# Side-chain replacements in a minibinder against the Rothia immunity protein Imm1

A phenylalanine on a strand of the target, the immunity protein Imm1 from Rothia, lay beneath the first helix of an 80-residue minibinder.

Target sequence: MKATIDQWQGTRRQEETFDIKSQEELTEKLRRLDSKVHTELILHGKIDDDYLTISGGRGAYLVFGQEAHSEGQLRGFNLLCPEGEEVNSIDAENMKAGGQYGPYEVKYVIPEYLAFSCVREYFRLGRIPCDDKSFSWEVYETY

Starting binder sequence: MLSEAEARELRNRVYRLLNFYYLMNPSEEMKREILEAARALADPAVVERVGEALRRGGPGSVREIFELVKEAAERVKRAR

All structures and outcomes were computed rather than measured, so every statement about binding is a prediction from a modelled interface.

That phenylalanine, target Phe64, initially met binder Arg16, Asn19 and Phe20. Earlier in helix 1, binder Arg8 and Arg11 formed salt bridges with target Asp48 and Asp49, while helix 4 rested against target Thr142 and Tyr143. Each candidate was made by replacing binder residues in the running best, and was then compared with it.

## Phe20Tyr + Glu33Asp

Phe20Tyr + Glu33Asp left predicted affinity about the same. In helix 1, Tyr20 kept the phenylalanine's packing and added hydrogen bonds to target Glu40 and Ser55. In helix 2, Asp33 exchanged a glancing contact with target Trp8 for a hydrogen bond to target Gln100. These additions brought no net benefit, and neither replacement was kept.

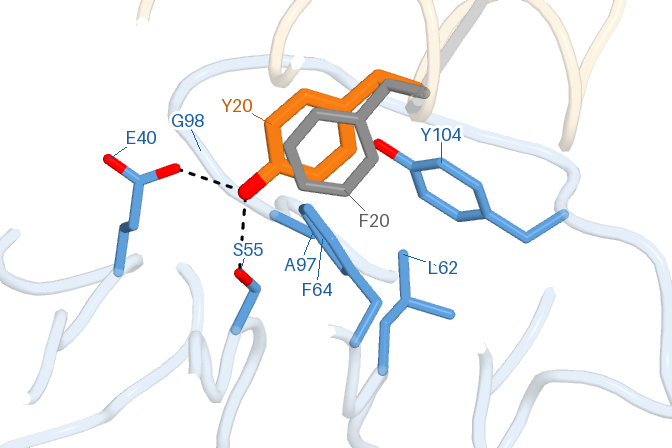
Phe20Tyr near target Glu40, Ser55 and Phe64, with the old side chain gray, the new one orange and target residues blue. These views use one predicted model apiece and draw its polar contacts as dashes; the discussion ignores those that don't recur across predictions.

## Phe20Asn

Phe20Asn lowered predicted affinity and was discarded. The ring had lain against target Ser55, Leu62, Phe64, Ala97 and Gly98, whereas the asparagine could not be placed reliably. A short amide probably covered this largely nonpolar pocket poorly.

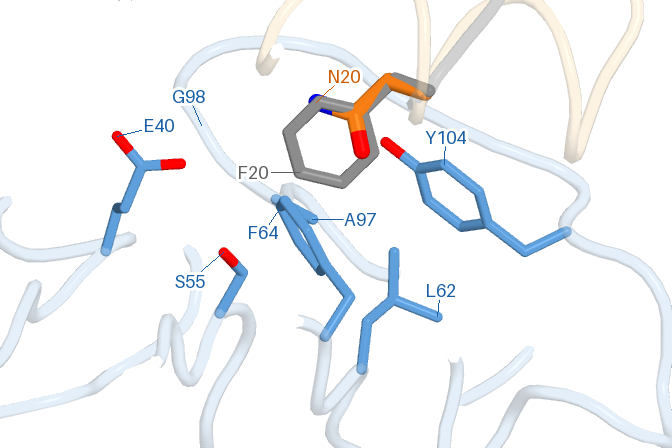
Phe20Asn beside target Leu62, Phe64 and Ala97.

## Tyr15Asn + Phe20Lys + Leu23Ala

With Tyr15Asn + Phe20Lys + Leu23Ala, all in helix 1, predicted affinity was essentially unchanged. Asn15 gave up packing against target Leu74 but hydrogen-bonded to target Gln66 and the Tyr143 backbone. Lys20 lost most of the ring's contacts but formed a salt bridge with target Glu40. Ala23 still met target Tyr108, adding target Phe64 and a backbone hydrogen bond with Glu105. New polar contacts may have offset lost packing. The starting design remained the running best.

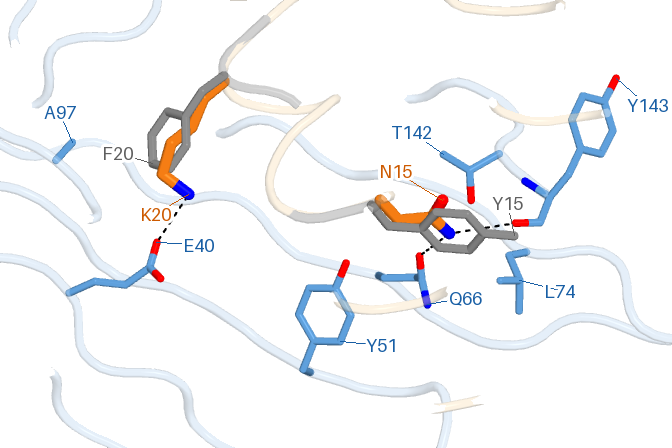
Phe20Lys and Tyr15Asn with target Glu40, Gln66, Leu74 and Tyr143.

## Met24Arg + Glu67Arg

Predicted affinity was lower for Met24Arg + Glu67Arg, which was dropped. Met24, in the loop after helix 1, had touched target Tyr104, and Glu67 in helix 4 had touched target Tyr143. The positions of both arginines were uncertain, so the contacts did not explain the loss.

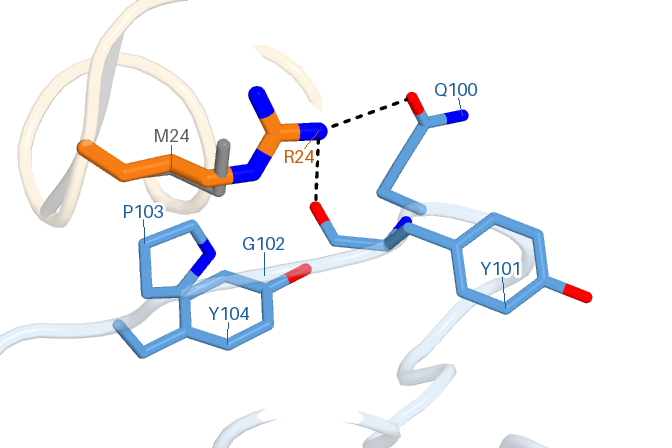
Met24Arg beside the target loop from Gln100 to Tyr104.

## Met24Ser + Met30Leu

Met24Ser + Met30Leu gave higher predicted affinity and became the running best. Ser24 still met target Tyr104, and Leu30 in helix 2 still met target Gln100. Binder Asn12 shifted a hydrogen bond from the target Asp48 backbone to Asp49. Shedding flexible methionines may have reduced the cost of ordering side chains, but neither replacement was tested alone.

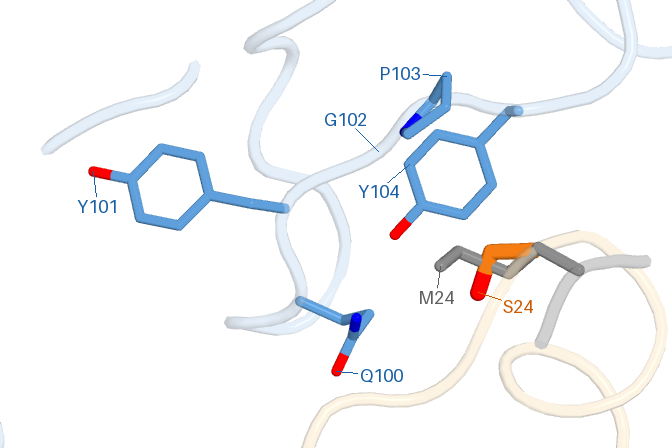
Met24Ser with target Gln100, Pro103 and Tyr104.

## Asn12Leu + Asn19Met

Asn12Leu + Asn19Met made predicted affinity far lower and was rejected. In helix 1, Asn12 had hydrogen-bonded to target Asp49 and Gln66, and Asn19 to target Asn78 and Tyr140. Neither new side chain could be located with confidence. Nonpolar groups cannot reproduce an amide's hydrogen bonding, which may have mattered at one or both positions.

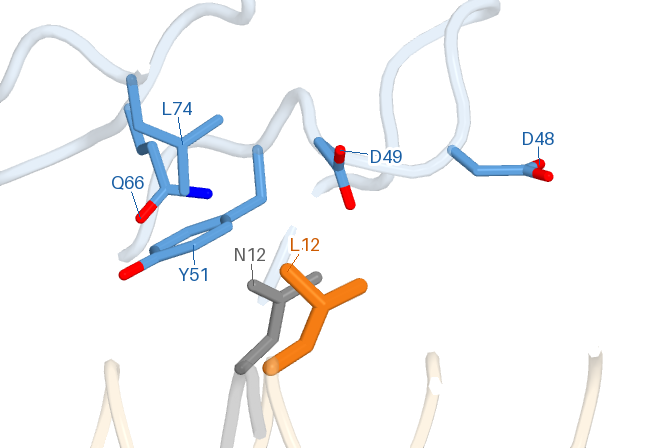
Asn12Leu among target Asp49, Tyr51 and Gln66.

## Phe20Tyr

On its own, Phe20Tyr raised predicted affinity and was carried forward. The ring stayed in its pocket and also reached target Tyr104, while the hydroxyl bonded to target Glu40 and Ser55. Binder Asn25 gained a backbone hydrogen bond with target Pro103, although binder Asn12 lost its bond to target Asp49. Tyrosine appeared to satisfy both the nonpolar and polar parts of the pocket. Earlier, Glu33Asp or the different background may have masked this benefit.

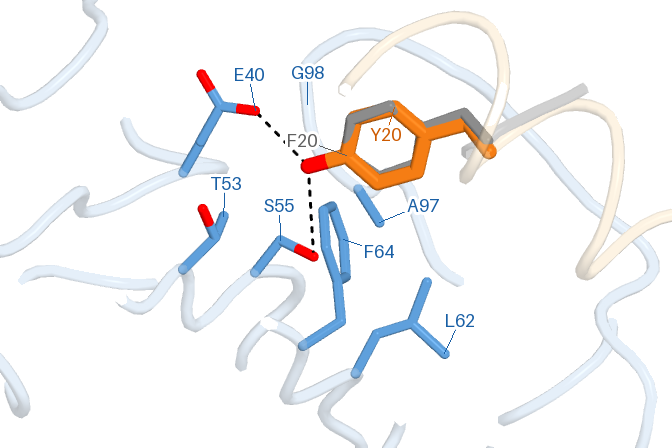
Phe20Tyr with target Glu40, Ser55, Leu62 and Phe64.

## Tyr15Thr + Ser24Trp

Tyr15Thr + Ser24Trp had much lower predicted affinity and was not retained. Thr15 lost the ring's contact with target Leu74 and only grazed target Tyr51 and Gln66. Trp24 engaged target Glu105 in place of Tyr104, and neighbouring binder Asn25 left target Pro103 for Tyr101 and Tyr104. Lost packing, a rearranged loop or both could have been responsible.

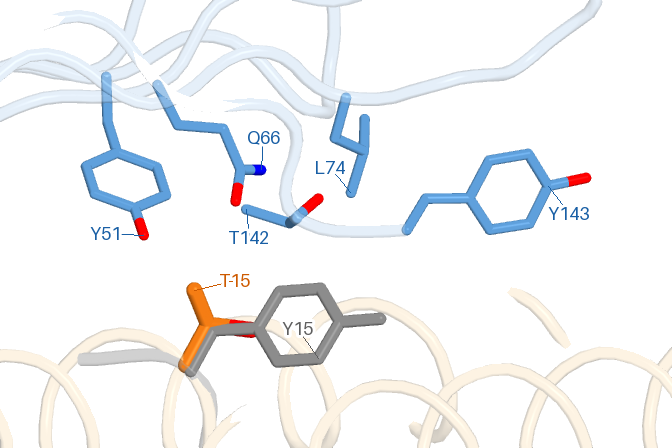
Tyr15Thr near target Tyr51, Gln66 and Leu74.

## Leu23Met

Predicted affinity was higher with Leu23Met, which joined the running best. At the end of helix 1, methionine preserved leucine's contact with target Tyr108 and its backbone bond with target Glu105, and extended to target Leu62, Phe64 and Asn78. The longer, unbranched chain probably fitted this recess more fully.

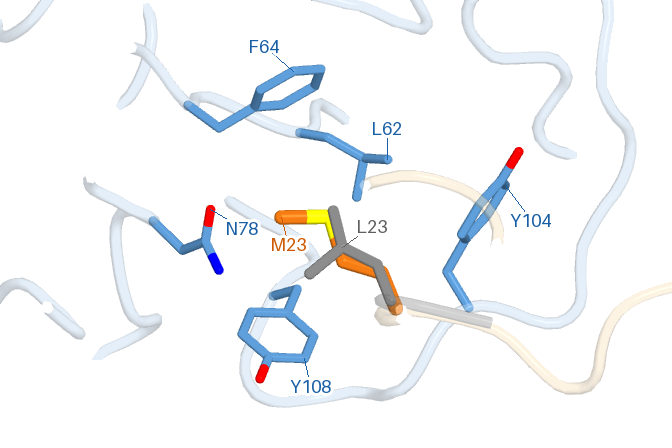
Leu23Met among target Leu62, Phe64, Asn78 and Tyr108.

## Leu30Phe + Lys70Leu

Leu30Phe + Lys70Leu sharply lowered predicted affinity and was set aside. Phe30 still lay against target Gln100, and Leu70 in helix 4 against target Tyr143, but the backbone bond between binder Asn25 and target Pro103 disappeared. These modest changes did not readily explain so large a loss.

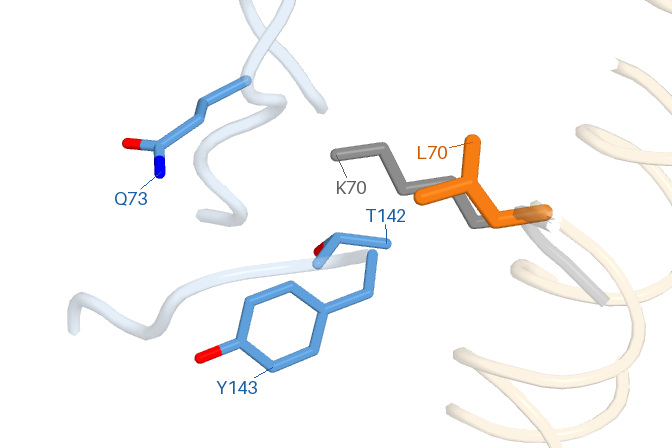
Lys70Leu beside target Gln73, Thr142 and Tyr143.

## Arg11Val + Phe66Thr

The candidate carrying Arg11Val + Phe66Thr had lower predicted affinity and was dropped. Val11 lost the salt bridge to target Asp49 and found no stable partner. In helix 4, Thr66 kept contact with target Thr142 and added Tyr143. The missing charge pair was a plausible cause, though the smaller side chain at position 66 may have contributed.

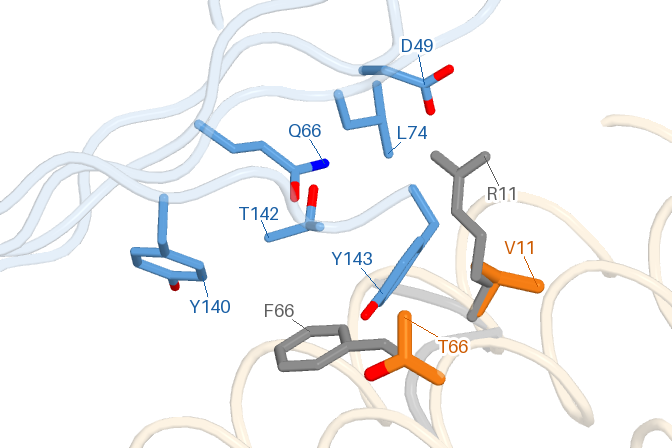
Phe66Thr and Arg11Val with target Asp49, Thr142 and Tyr143.

## Lys70Gln

Lys70Gln made no appreciable difference to predicted affinity, and the running best stood. Lysine had packed against target Tyr143, whereas glutamine only brushed it and target Leu74. Binder Met23 also lost touch with target Leu62. The positive charge at position 70 therefore seemed dispensable.

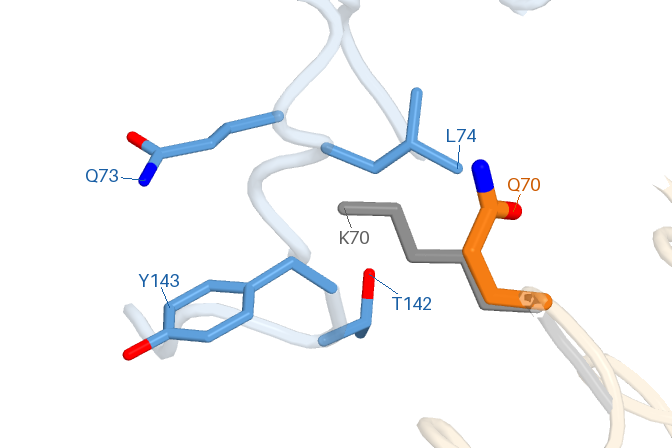
Lys70Gln near target Leu74 and Tyr143.

## Met23Leu + Glu67Arg

Met23Leu + Glu67Arg lowered predicted affinity and was discarded. Leucine no longer reached target Leu62 or Asn78, while Arg67 lay against target Tyr143 as glutamate had. The result agreed with the earlier advantage of Met23, although a cost from Arg67 could not be excluded.

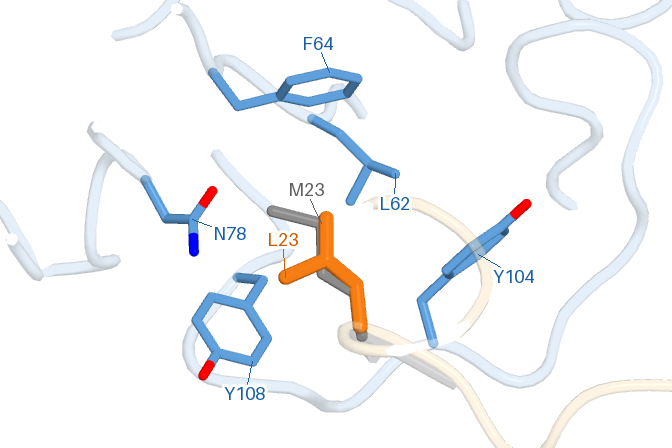
Met23Leu with target Leu62, Phe64, Asn78 and Tyr108.

## Tyr15Arg + Tyr20Asn

Predicted affinity was far lower after Tyr15Arg + Tyr20Asn, so both tyrosines stayed. Arg15 left target Leu74 and hydrogen-bonded to target Gln66, Tyr140 and Thr142. Asn20 bonded to the target Ala97 backbone but gave up the ring's packing and the bonds to target Glu40 and Ser55. Emptying that pocket probably contributed, as with Phe20Asn.

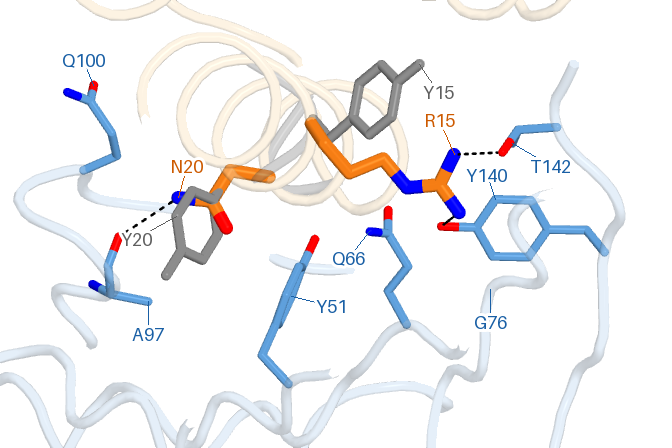
Tyr20Asn and Tyr15Arg with target Gln66, Ala97, Tyr140 and Thr142.

## Asn19Thr + Phe66Met

Asn19Thr + Phe66Met produced higher predicted affinity and became the running best. Thr19 remained against target Phe64 but lacked asparagine's hydrogen bond to target Tyr140. Met66 now packed against that tyrosine as well as target Thr142. Nonpolar contact may have suited the tyrosine better, but the two replacements' effects could not be separated.

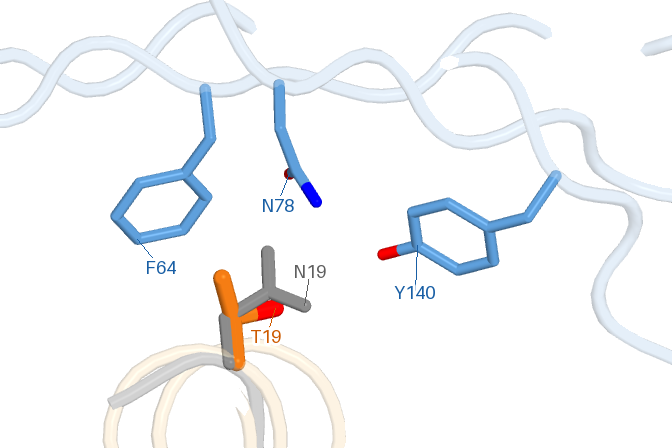
Asn19Thr beside target Phe64, Asn78 and Tyr140.

## Arg63Leu

Predicted affinity held steady with Arg63Leu, which was not adopted. In helix 4, a hydrogen bond to target Tyr143 gave way to a marginal contact with target Glu141, suggesting that the bond had contributed little.

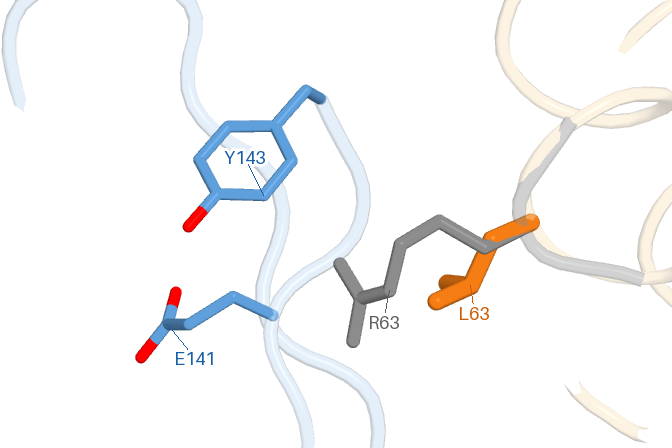
Arg63Leu near target Glu141 and Tyr143.

## Pro59Lys + Lys70Gln + Arg80Gln

Pro59Lys + Lys70Gln + Arg80Gln raised predicted affinity, and all three were kept. Where proline had made no lasting contact, Lys59 in helix 4 formed a salt bridge with target Glu105. Gln70 stayed against target Tyr143 without lysine's hydrogen bond to its backbone, and terminal position 80 had no stable target partner before or after. Binder Arg11 also gained contact with target Leu74. Because Lys70Gln alone had been neutral, the salt bridge was the likeliest explanation, though it was not isolated.

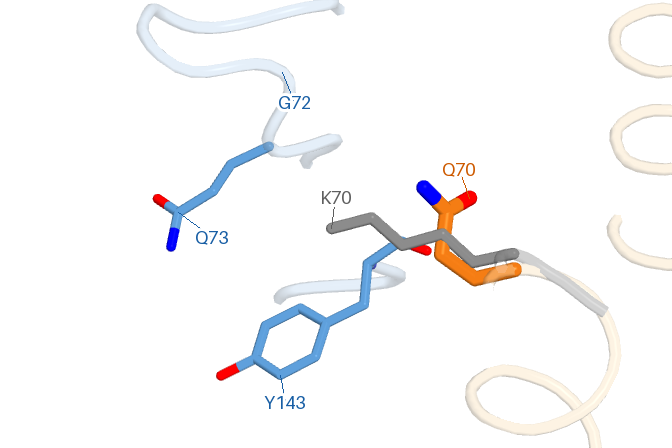
Lys70Gln with target Gly72, Gln73 and Tyr143.

## Asn25Asp

Asn25Asp gave similar predicted affinity and was not kept. Both loop residues bonded to target Pro103 backbone to backbone, which probably made this side-chain change unimportant.

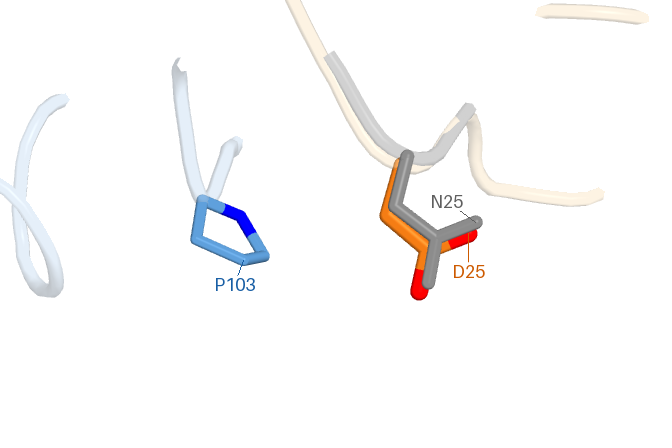
Asn25Asp beside target Pro103.

## Thr19Met

With Thr19Met, predicted affinity stayed about level, and threonine was retained. Methionine kept contact with target Phe64 and added Tyr140 without evident benefit. This tolerance pointed to Asn12Leu as the likelier source of the loss with Asn12Leu + Asn19Met, although the backgrounds differed.

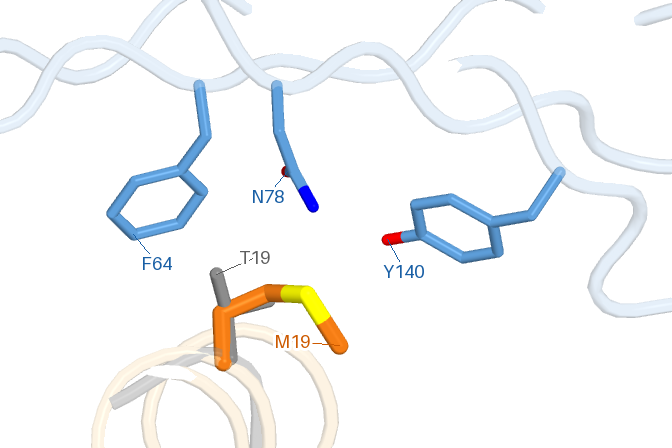
Thr19Met near target Phe64, Asn78 and Tyr140.

## The final design and what the predictions favored

The best design overall carried Asn19Thr + Phe20Tyr + Leu23Met + Met24Ser + Met30Leu + Pro59Lys + Phe66Met + Lys70Gln + Arg80Gln. Its predicted affinity was far higher than that of the start, and its interface was modelled with confidence.

Final binder sequence: MLSEAEARELRNRVYRLLTYYYMSNPSEELKREILEAARALADPAVVERVGEALRRGGKGSVREIMELVQEAAERVKRAQ

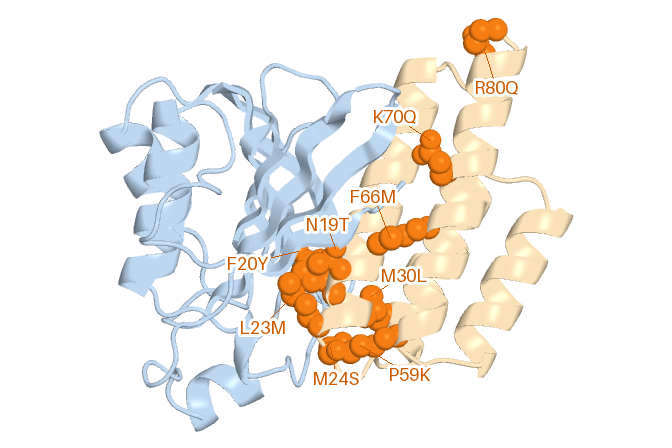
The whole final complex, with the target pale blue, the binder pale orange and side chains that differ from the start as orange spheres.

The predictions favored an interface carried by binder helix 1 across target Phe64. The clearest preferences, each shown by a single replacement, were for tyrosine at binder position 20, combining ring packing with hydrogen bonds to target Glu40 and Ser55, and for the long, flexible methionine at position 23.

Evidence from combined replacements was less direct. It favored positive binder residues opposite the target's acidic loop residues, with Arg11 facing target Asp49 and Lys59 facing target Glu105. It also supported a hydrogen-bonding amide at binder position 12, an aromatic ring at 15, a small serine at 24 together with leucine at 30, and threonine at 19 together with methionine at 66. Binder positions 19, 25, 63 and 70 each tolerated a single replacement.

The predictions argued most directly against a short amide at binder position 20. With less certainty, they also disfavored leucine at 12, loss of the charge at 11, arginine or tryptophan at 24, arginine at 67, and phenylalanine at 30 combined with leucine at 70.